Fitting a helical minibinder to a rhodanese-like domain

A binder that covers greasy side chains surrounded by charges must also accommodate polar groups that are costly to pull out of water. A site on a rhodanese-like domain-containing protein from Vulcanisaeta poses this problem, with a tryptophan, leucines and a valine lying among arginines and carboxylates.

Target sequence: MLGTSDVEIDHVPENAVVIDLRSRSEYEAWHYPGAVNVDVDELVSTAEAMGRDKVYVLYCSRGLSSRWGALELRRLGFKAFSIDINRLRRSS

Starting binder, 94 residues: SEEREEEVEEIAEEIKEQAREMVEELVEEAEERGNEKLVRKLRREEGAVVRAAVDLFLEKLRENGGDPEKAEAEVDHYLFEFYKKMKKLIKKSQ

The predicted pose of the binder on its target:
Amino acid sequence: MLGTSDVEIDHVPENAVVIDLRSRSEYEAWHYPGAVNVDVDELVSTAEAMGRDKVYVLYCSRGLSSRWGALELRRLGFKAFSIDINRLRRSS
Amino acid sequence: SEEREEEVEEIAEEIKEQAREMVEELVEEAEERGNEKLVRKLRREEGAVVRAAVDLFLEKLRENGGDPEKAEAEVDHYLFEFYKKMKKLIKKSQ
């Protein structure tokens, strides 16, 4: 990885804000309980509205946009991680 | 140095892989939406996007005194901005 491998997390921390970056139809078919469906271009404004005291955990279908989204949030001073959606689907 | 040249080459190859994977994901989504015009555009332009990402890395590496982490961050930003732009185009078409 490009020197940002600590952005990947293998579990959702307690009290994290979980963000689903996938399409609305994918989100409606299944999503991690409590996840908020957010378009990638509204990610920053959503985090700004929710606050910097939160930990954000992002996921998408393949992990690219969630990794990039988490890196963008980190650049702006947020605590953010990316998680592989397959770690979230196991119990459904 | 030879060691740093090897590190730069490895990072450049990783950037190529990421850019290609990004384009592949966008193509798959455009295909799901039936946007054949955008599929053809993305496939036609993949090489240029990959090259632009690598060129940006090398440019920023020179600007930042050989600091690969700073240069990589610039590339991540570029790729994400490109990704967001293409996602908007996919959503607009049927």
């Amino acid at each position: 990885m490009l020197g940002t491998s600590d952005v990947e997390i293998d579990h959702v921390p307690e009290n994290a804000v979980v963000i689903d970056l996938r399409s609305r139809s994918e989100y409606e078919a299944w999503h991690y309980p409590g996840a908020v469906n957010v378009d990638v271009d509204e990610l920053v404004s959503t985090a700004e509205a929710m606050g910097r005291d939160k930990v954000y955990v992002l996921y998408c279908s393949r992990g690219l946009s969630s990794r990039w989204g988490a890196l963008e949030l980190r650049r702006l001073g947020f605590k953010a991680f990316s998680i592989d959606i397959n770690r979230l689907r196991r119990s459904s | 140095s030879e060691e740093r040249e090897e590190e730069v080459e490895e990072i450049a190859e990783e950037i190529k892989e990421q850019a290609r994977e990004m384009v592949e994901e966008l193509v798959e989504e455009a295909e799901e939406r039936g946007n054949e015009k955008l599929v053809r555009k993305l496939r036609r332009e993949e090489g240029a996007v990959v090259r632009a990402a690598v060129d940006l890395f090398l440019e920023k590496l020179r600007e930042n005194g050989g600091d690969p982490e700073k240069a990589e961050a610039e590339v991540d930003h570029y790729l994400f901005e490109f990704y967001k732009k293409m996602k908007k185009l996919i959503k607009k078409s049927q």

All structures and outcomes here are computed rather than measured, each effect coming from a comparison of predicted interfaces. Every round alters the incumbent, the best design so far. Residues belong to the binder unless marked as the target's.

Round 1 pairs E21->A with Y83->W and ranks lower than the start. On helix 3, the tryptophan keeps the tyrosine's contacts with target S65 and W68, hydrogen-bonds to that serine and reaches target V40. On helix 1, the alanine nearly loses target L64. That loss may outweigh the gains, but neither swap is tested alone.

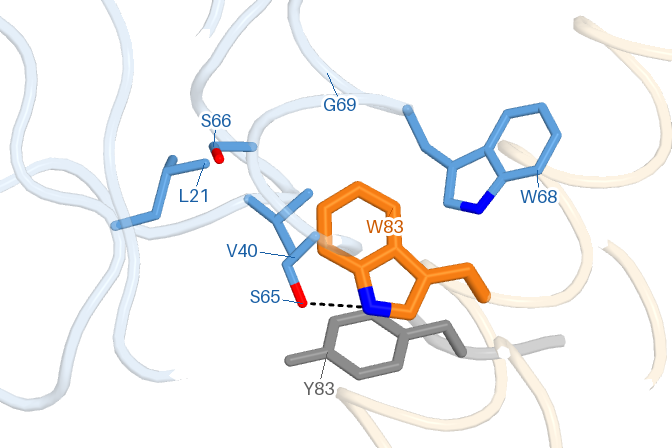
Y83->W beside target V40, S65 and W68, with the old side chain gray, the new one orange and target residues blue. Throughout, dashed lines are the polar contacts of just the one model drawn; only those that persist from model to model count as bonds in the text.

Round 2 makes H77->R, which is predicted to bind better and becomes the incumbent. The histidine's hydrogen bond to target R75 gives way to packing between the arginines. Guanidinium groups can stack despite their like charges, which may be what helps here.

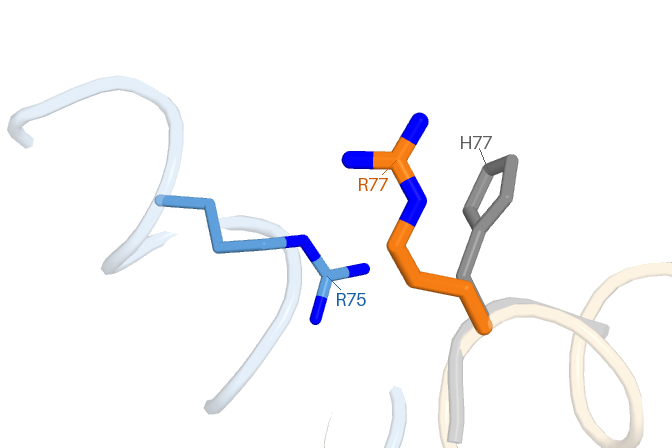
H77->R beside target R75.

Round 3, E25->I, scores below the incumbent and is dropped. The glutamate lies against target R62, while the isoleucine meets both that residue and target L64. The contacts do not explain the decline.

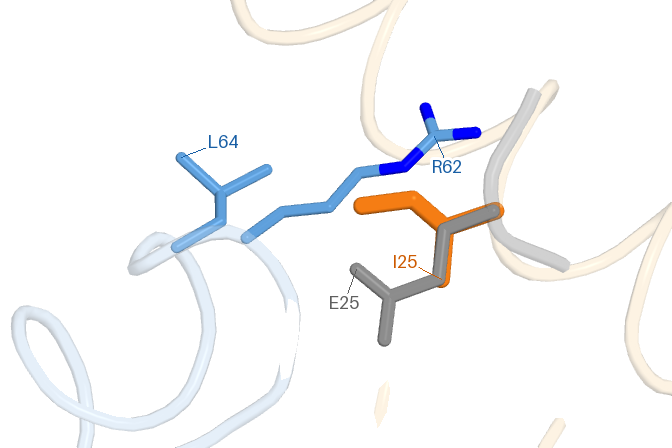
E25->I with target R62 and L64.

Round 4 combines E72->Y and D76->L, and predicted affinity increases, so both stay. The glutamate only skims the target's N-terminus, whereas the tyrosine rests on target L2. The leucine surrenders the aspartate's salt bridge to target R67 and hydrogen bond to target W68 for glancing contacts, but Q18 leaves target L2 and takes over bonding to that tryptophan. The pair plausibly gains by replacing carboxylates near nonpolar surface.

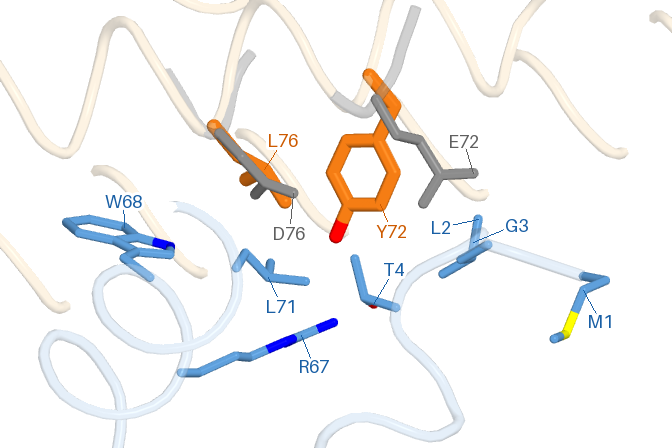
D76->L and E72->Y near target L2, T4, R67, W68 and L71.

With A71->S and A73->L, round 5 ranks higher, and both swaps carry forward. Position 71 has no lasting contact in either form, while the longer side chain at 73 newly reaches target L71. This meeting of leucines is the likelier cause, though it is not isolated.

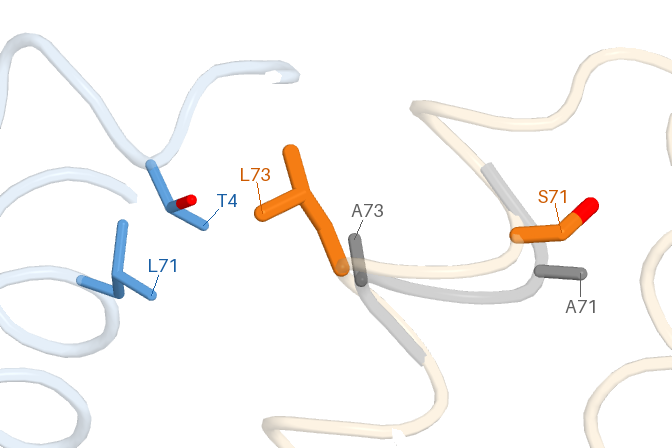
A73->L and A71->S with target T4 and L71.

Round 6 brings E24->R, R77->K and K84->Y, and scores far below the incumbent. Beforehand, E24 grazes target R62, R77 lies along target R75 and pairs with target E72, and K84 touches target V40. The variant cannot be placed reliably, so its contacts are unknown and no single swap can be blamed.

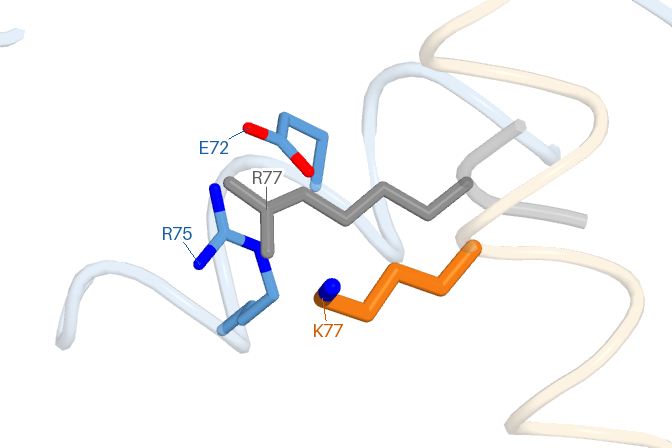
R77->K with target E72 and R75.

Round 7, E14->S with Y78->W, leaves predicted affinity about level, and the incumbent stands. Neither position steadily engages the target before or after. The salt bridge from R77 to target E72 disappears, suggesting that it contributes little.

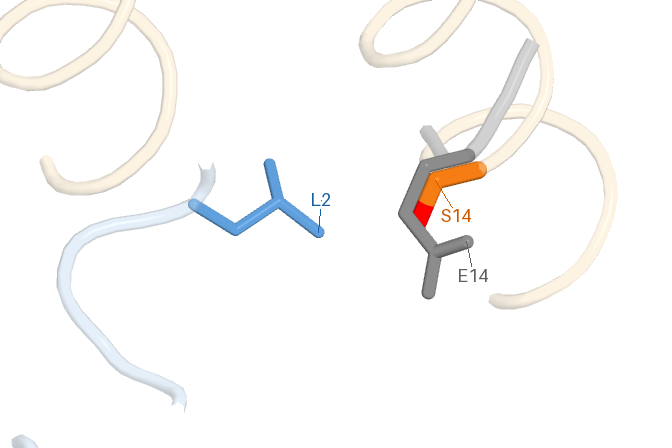
E14->S near target L2.

In round 8, I11->S and R77->H rank about even with the incumbent and are not kept. The serine loses the isoleucine's contact with target L2. The histidine leaves target R75 and turns the salt bridge with target E72 into a hydrogen bond. Arginine's earlier advantage thus seems to depend on the surrounding sequence.

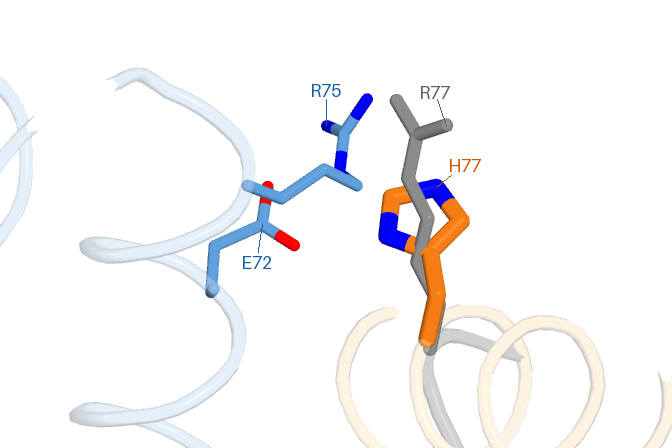
R77->H with target E72 and R75.

Round 9 introduces E7->A and K84->L, and the variant is predicted to bind worse. Position 7 stays off the interface. The leucine retains the lysine's contact with target V40 and adds target D41, while L76 slips off target W68. Removing a positive charge among the target's carboxylates is a possible cause.

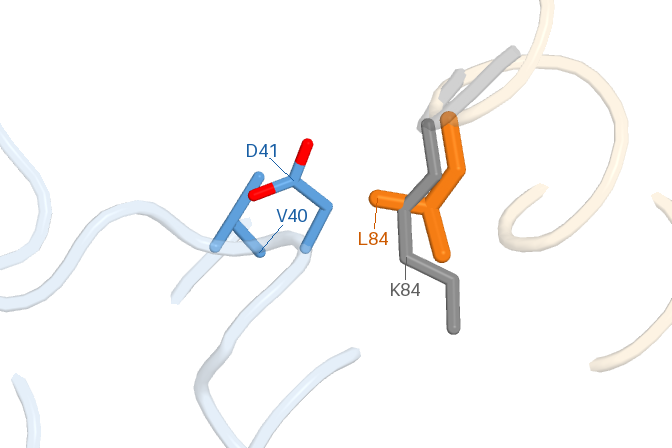
K84->L beside target V40 and D41.

Round 10 makes E17->D, L58->F and L89->A, with essentially no change in rank, so the incumbent remains. These positions, one on each helix, lack stable target contacts with either side chain, which fits the neutral result.

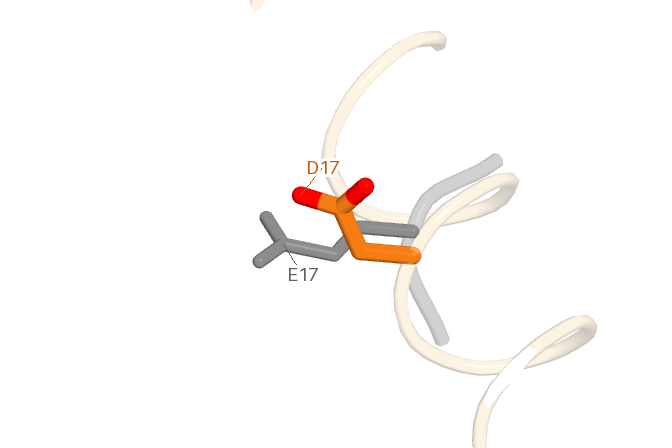
E17->D, with no target residue near enough to draw.

Round 11 joins E25->I, K85->A and K87->H, and scores above the incumbent, replacing it. The isoleucine settles against target R62 and L64, which the glutamate by now only brushes. H87 hydrogen-bonds to target D39 and leans on target V40, where the lysine had no steady hold, and position 85 stays out of contact. Since E25->I alone ranked lower in round 3, the gain may come from the histidine or from the changed background.

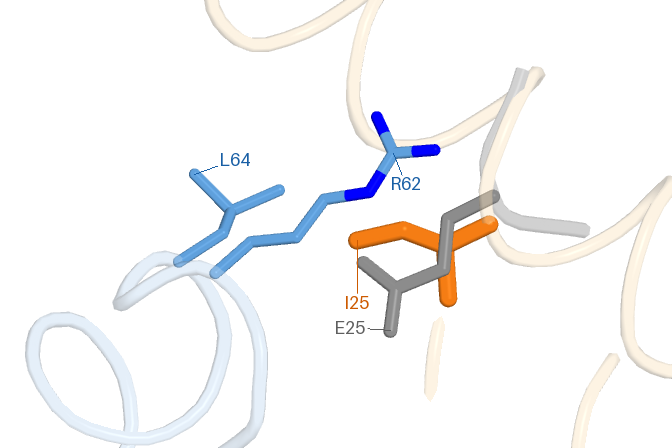
E25->I beside target R62 and L64.

Round 12, K88->R, scores about the same and is not adopted. The arginine turns a faint contact with target D41 into packing and a salt bridge, but L73 parts from target L71. The effects may cancel, or an ion pair at the rim may be worth little.

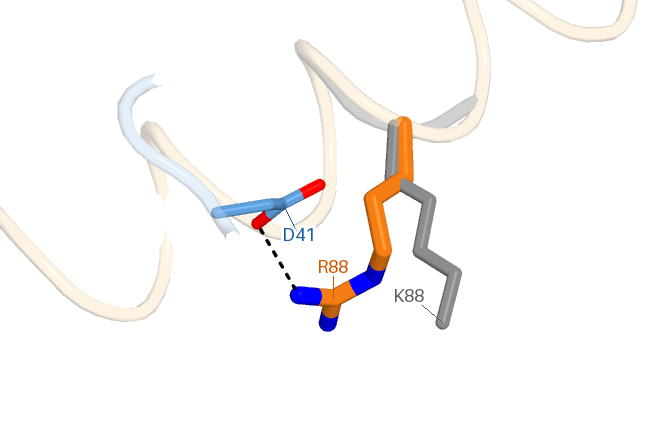
K88->R beside target D41.

Round 13 applies E21->W, E28->Q and E69->S, and predicted affinity decreases sharply. The tryptophan meets target R62 and L64 as the glutamate did, Q28 reduces a salt bridge with target R62 to a hydrogen bond, and S69 loses target G3. Y72, L73 and L76 also shed contacts. Lost charge pairing and a disturbed seating of helix 3 could both contribute.

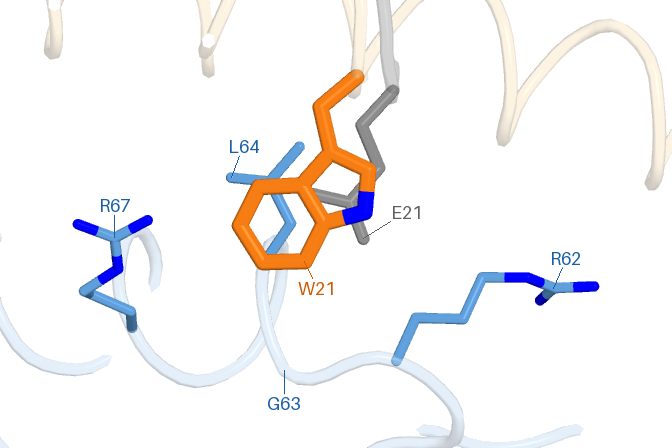
E21->W among target R62, G63, L64 and R67.

Round 14, E24->D with L76->F, ranks lower. The shorter aspartate loses the glutamate's salt bridge to target R62. The phenylalanine keeps the leucine's contact with target W68 and spreads onto target L71 and E72, while L73 loses its place on target L71. The larger ring may simply crowd out its neighbour.

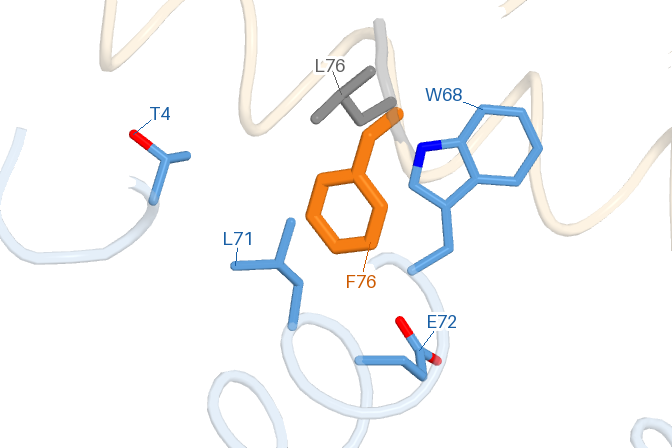
L76->F with target T4, W68, L71 and E72.

Round 15 couples E21->A to Y83->L and is predicted to bind worse. The alanine gives up target R62 and scarcely reaches target L64. Position 83 shifts from target V40 to target W68, and H87 loses its hydrogen bond to target D39. E21->A also appears in round 1, which casts suspicion on it without isolating it.

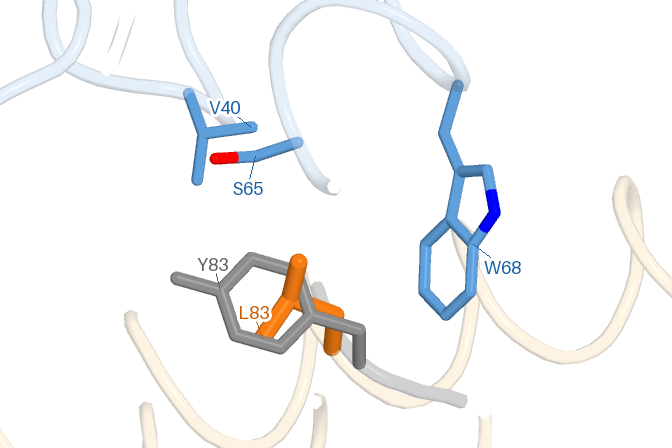
Y83->L near target V40, S65 and W68.

Round 16 makes Q18->R and E21->D, and ranks far lower. In the incumbent, Q18 touches target L64 and hydrogen-bonds to target W68, while E21 lies across target R62 and L64. The variant has no dependable bound arrangement, so repulsion between R18 and the target's arginines is only a conjecture.

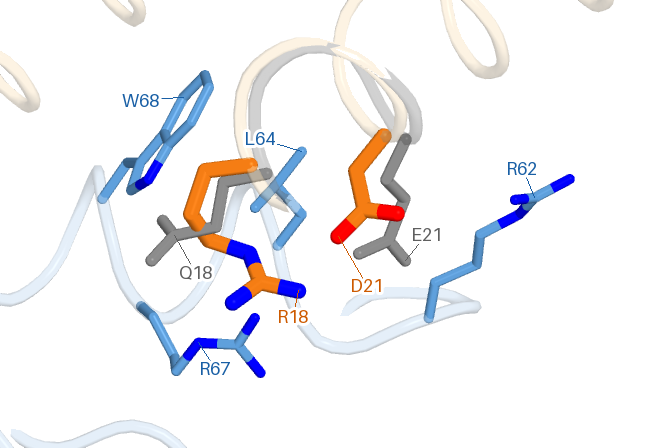
Q18->R and E21->D, laid onto the earlier design's pose, with target R62, L64, R67 and W68.

The best design is the one from round 11, which ranks far higher than the start and has a confidently predicted interface. It carries E25->I, A71->S, E72->Y, A73->L, D76->L, H77->R, K85->A and K87->H.

Final sequence: SEEREEEVEEIAEEIKEQAREMVEILVEEAEERGNEKLVRKLRREEGAVVRAAVDLFLEKLRENGGDPEKSYLEVLRYLFEFYKAMHKLIKKSQ

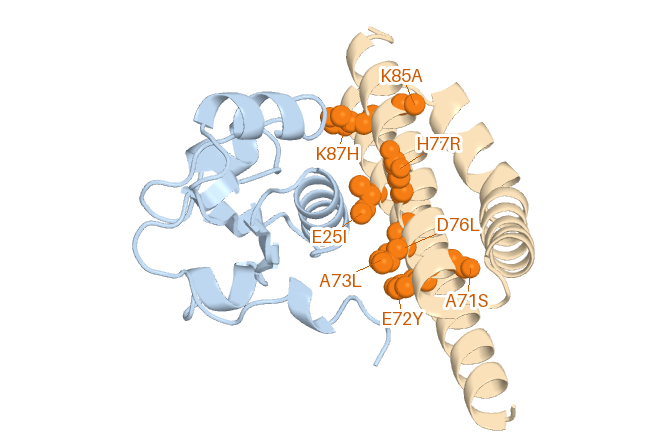
The final complex, with the target pale blue, the binder pale orange and side chains that differ from the start as orange spheres.

The predictions favor a nonpolar centre, with M22, L76, L79 and F80 around target W68, although only position 76 among these is varied. Beside it they favor an aromatic ring at 72 for target L2 and T4, and a leucine at 73 for target L71. Y83, K84 and H87 cover target V40, with the lysine also pairing with target E72 and the histidine bonding to target D39. Arginine suits position 77, though histidine can serve.

On helix 1, the favored pattern is glutamine at 18 for target W68 and full-length glutamates at 21, 24 and 28 around target R62, with isoleucine at 25 accepted only in combination. The changes to avoid, all inferred from combined swaps, are shortening, neutralizing or reversing those glutamates, removing the charge at 84, enlarging L76, and replacing Q18 or Y83. An added contact does not by itself raise predicted affinity, particularly when an existing one is lost along the way.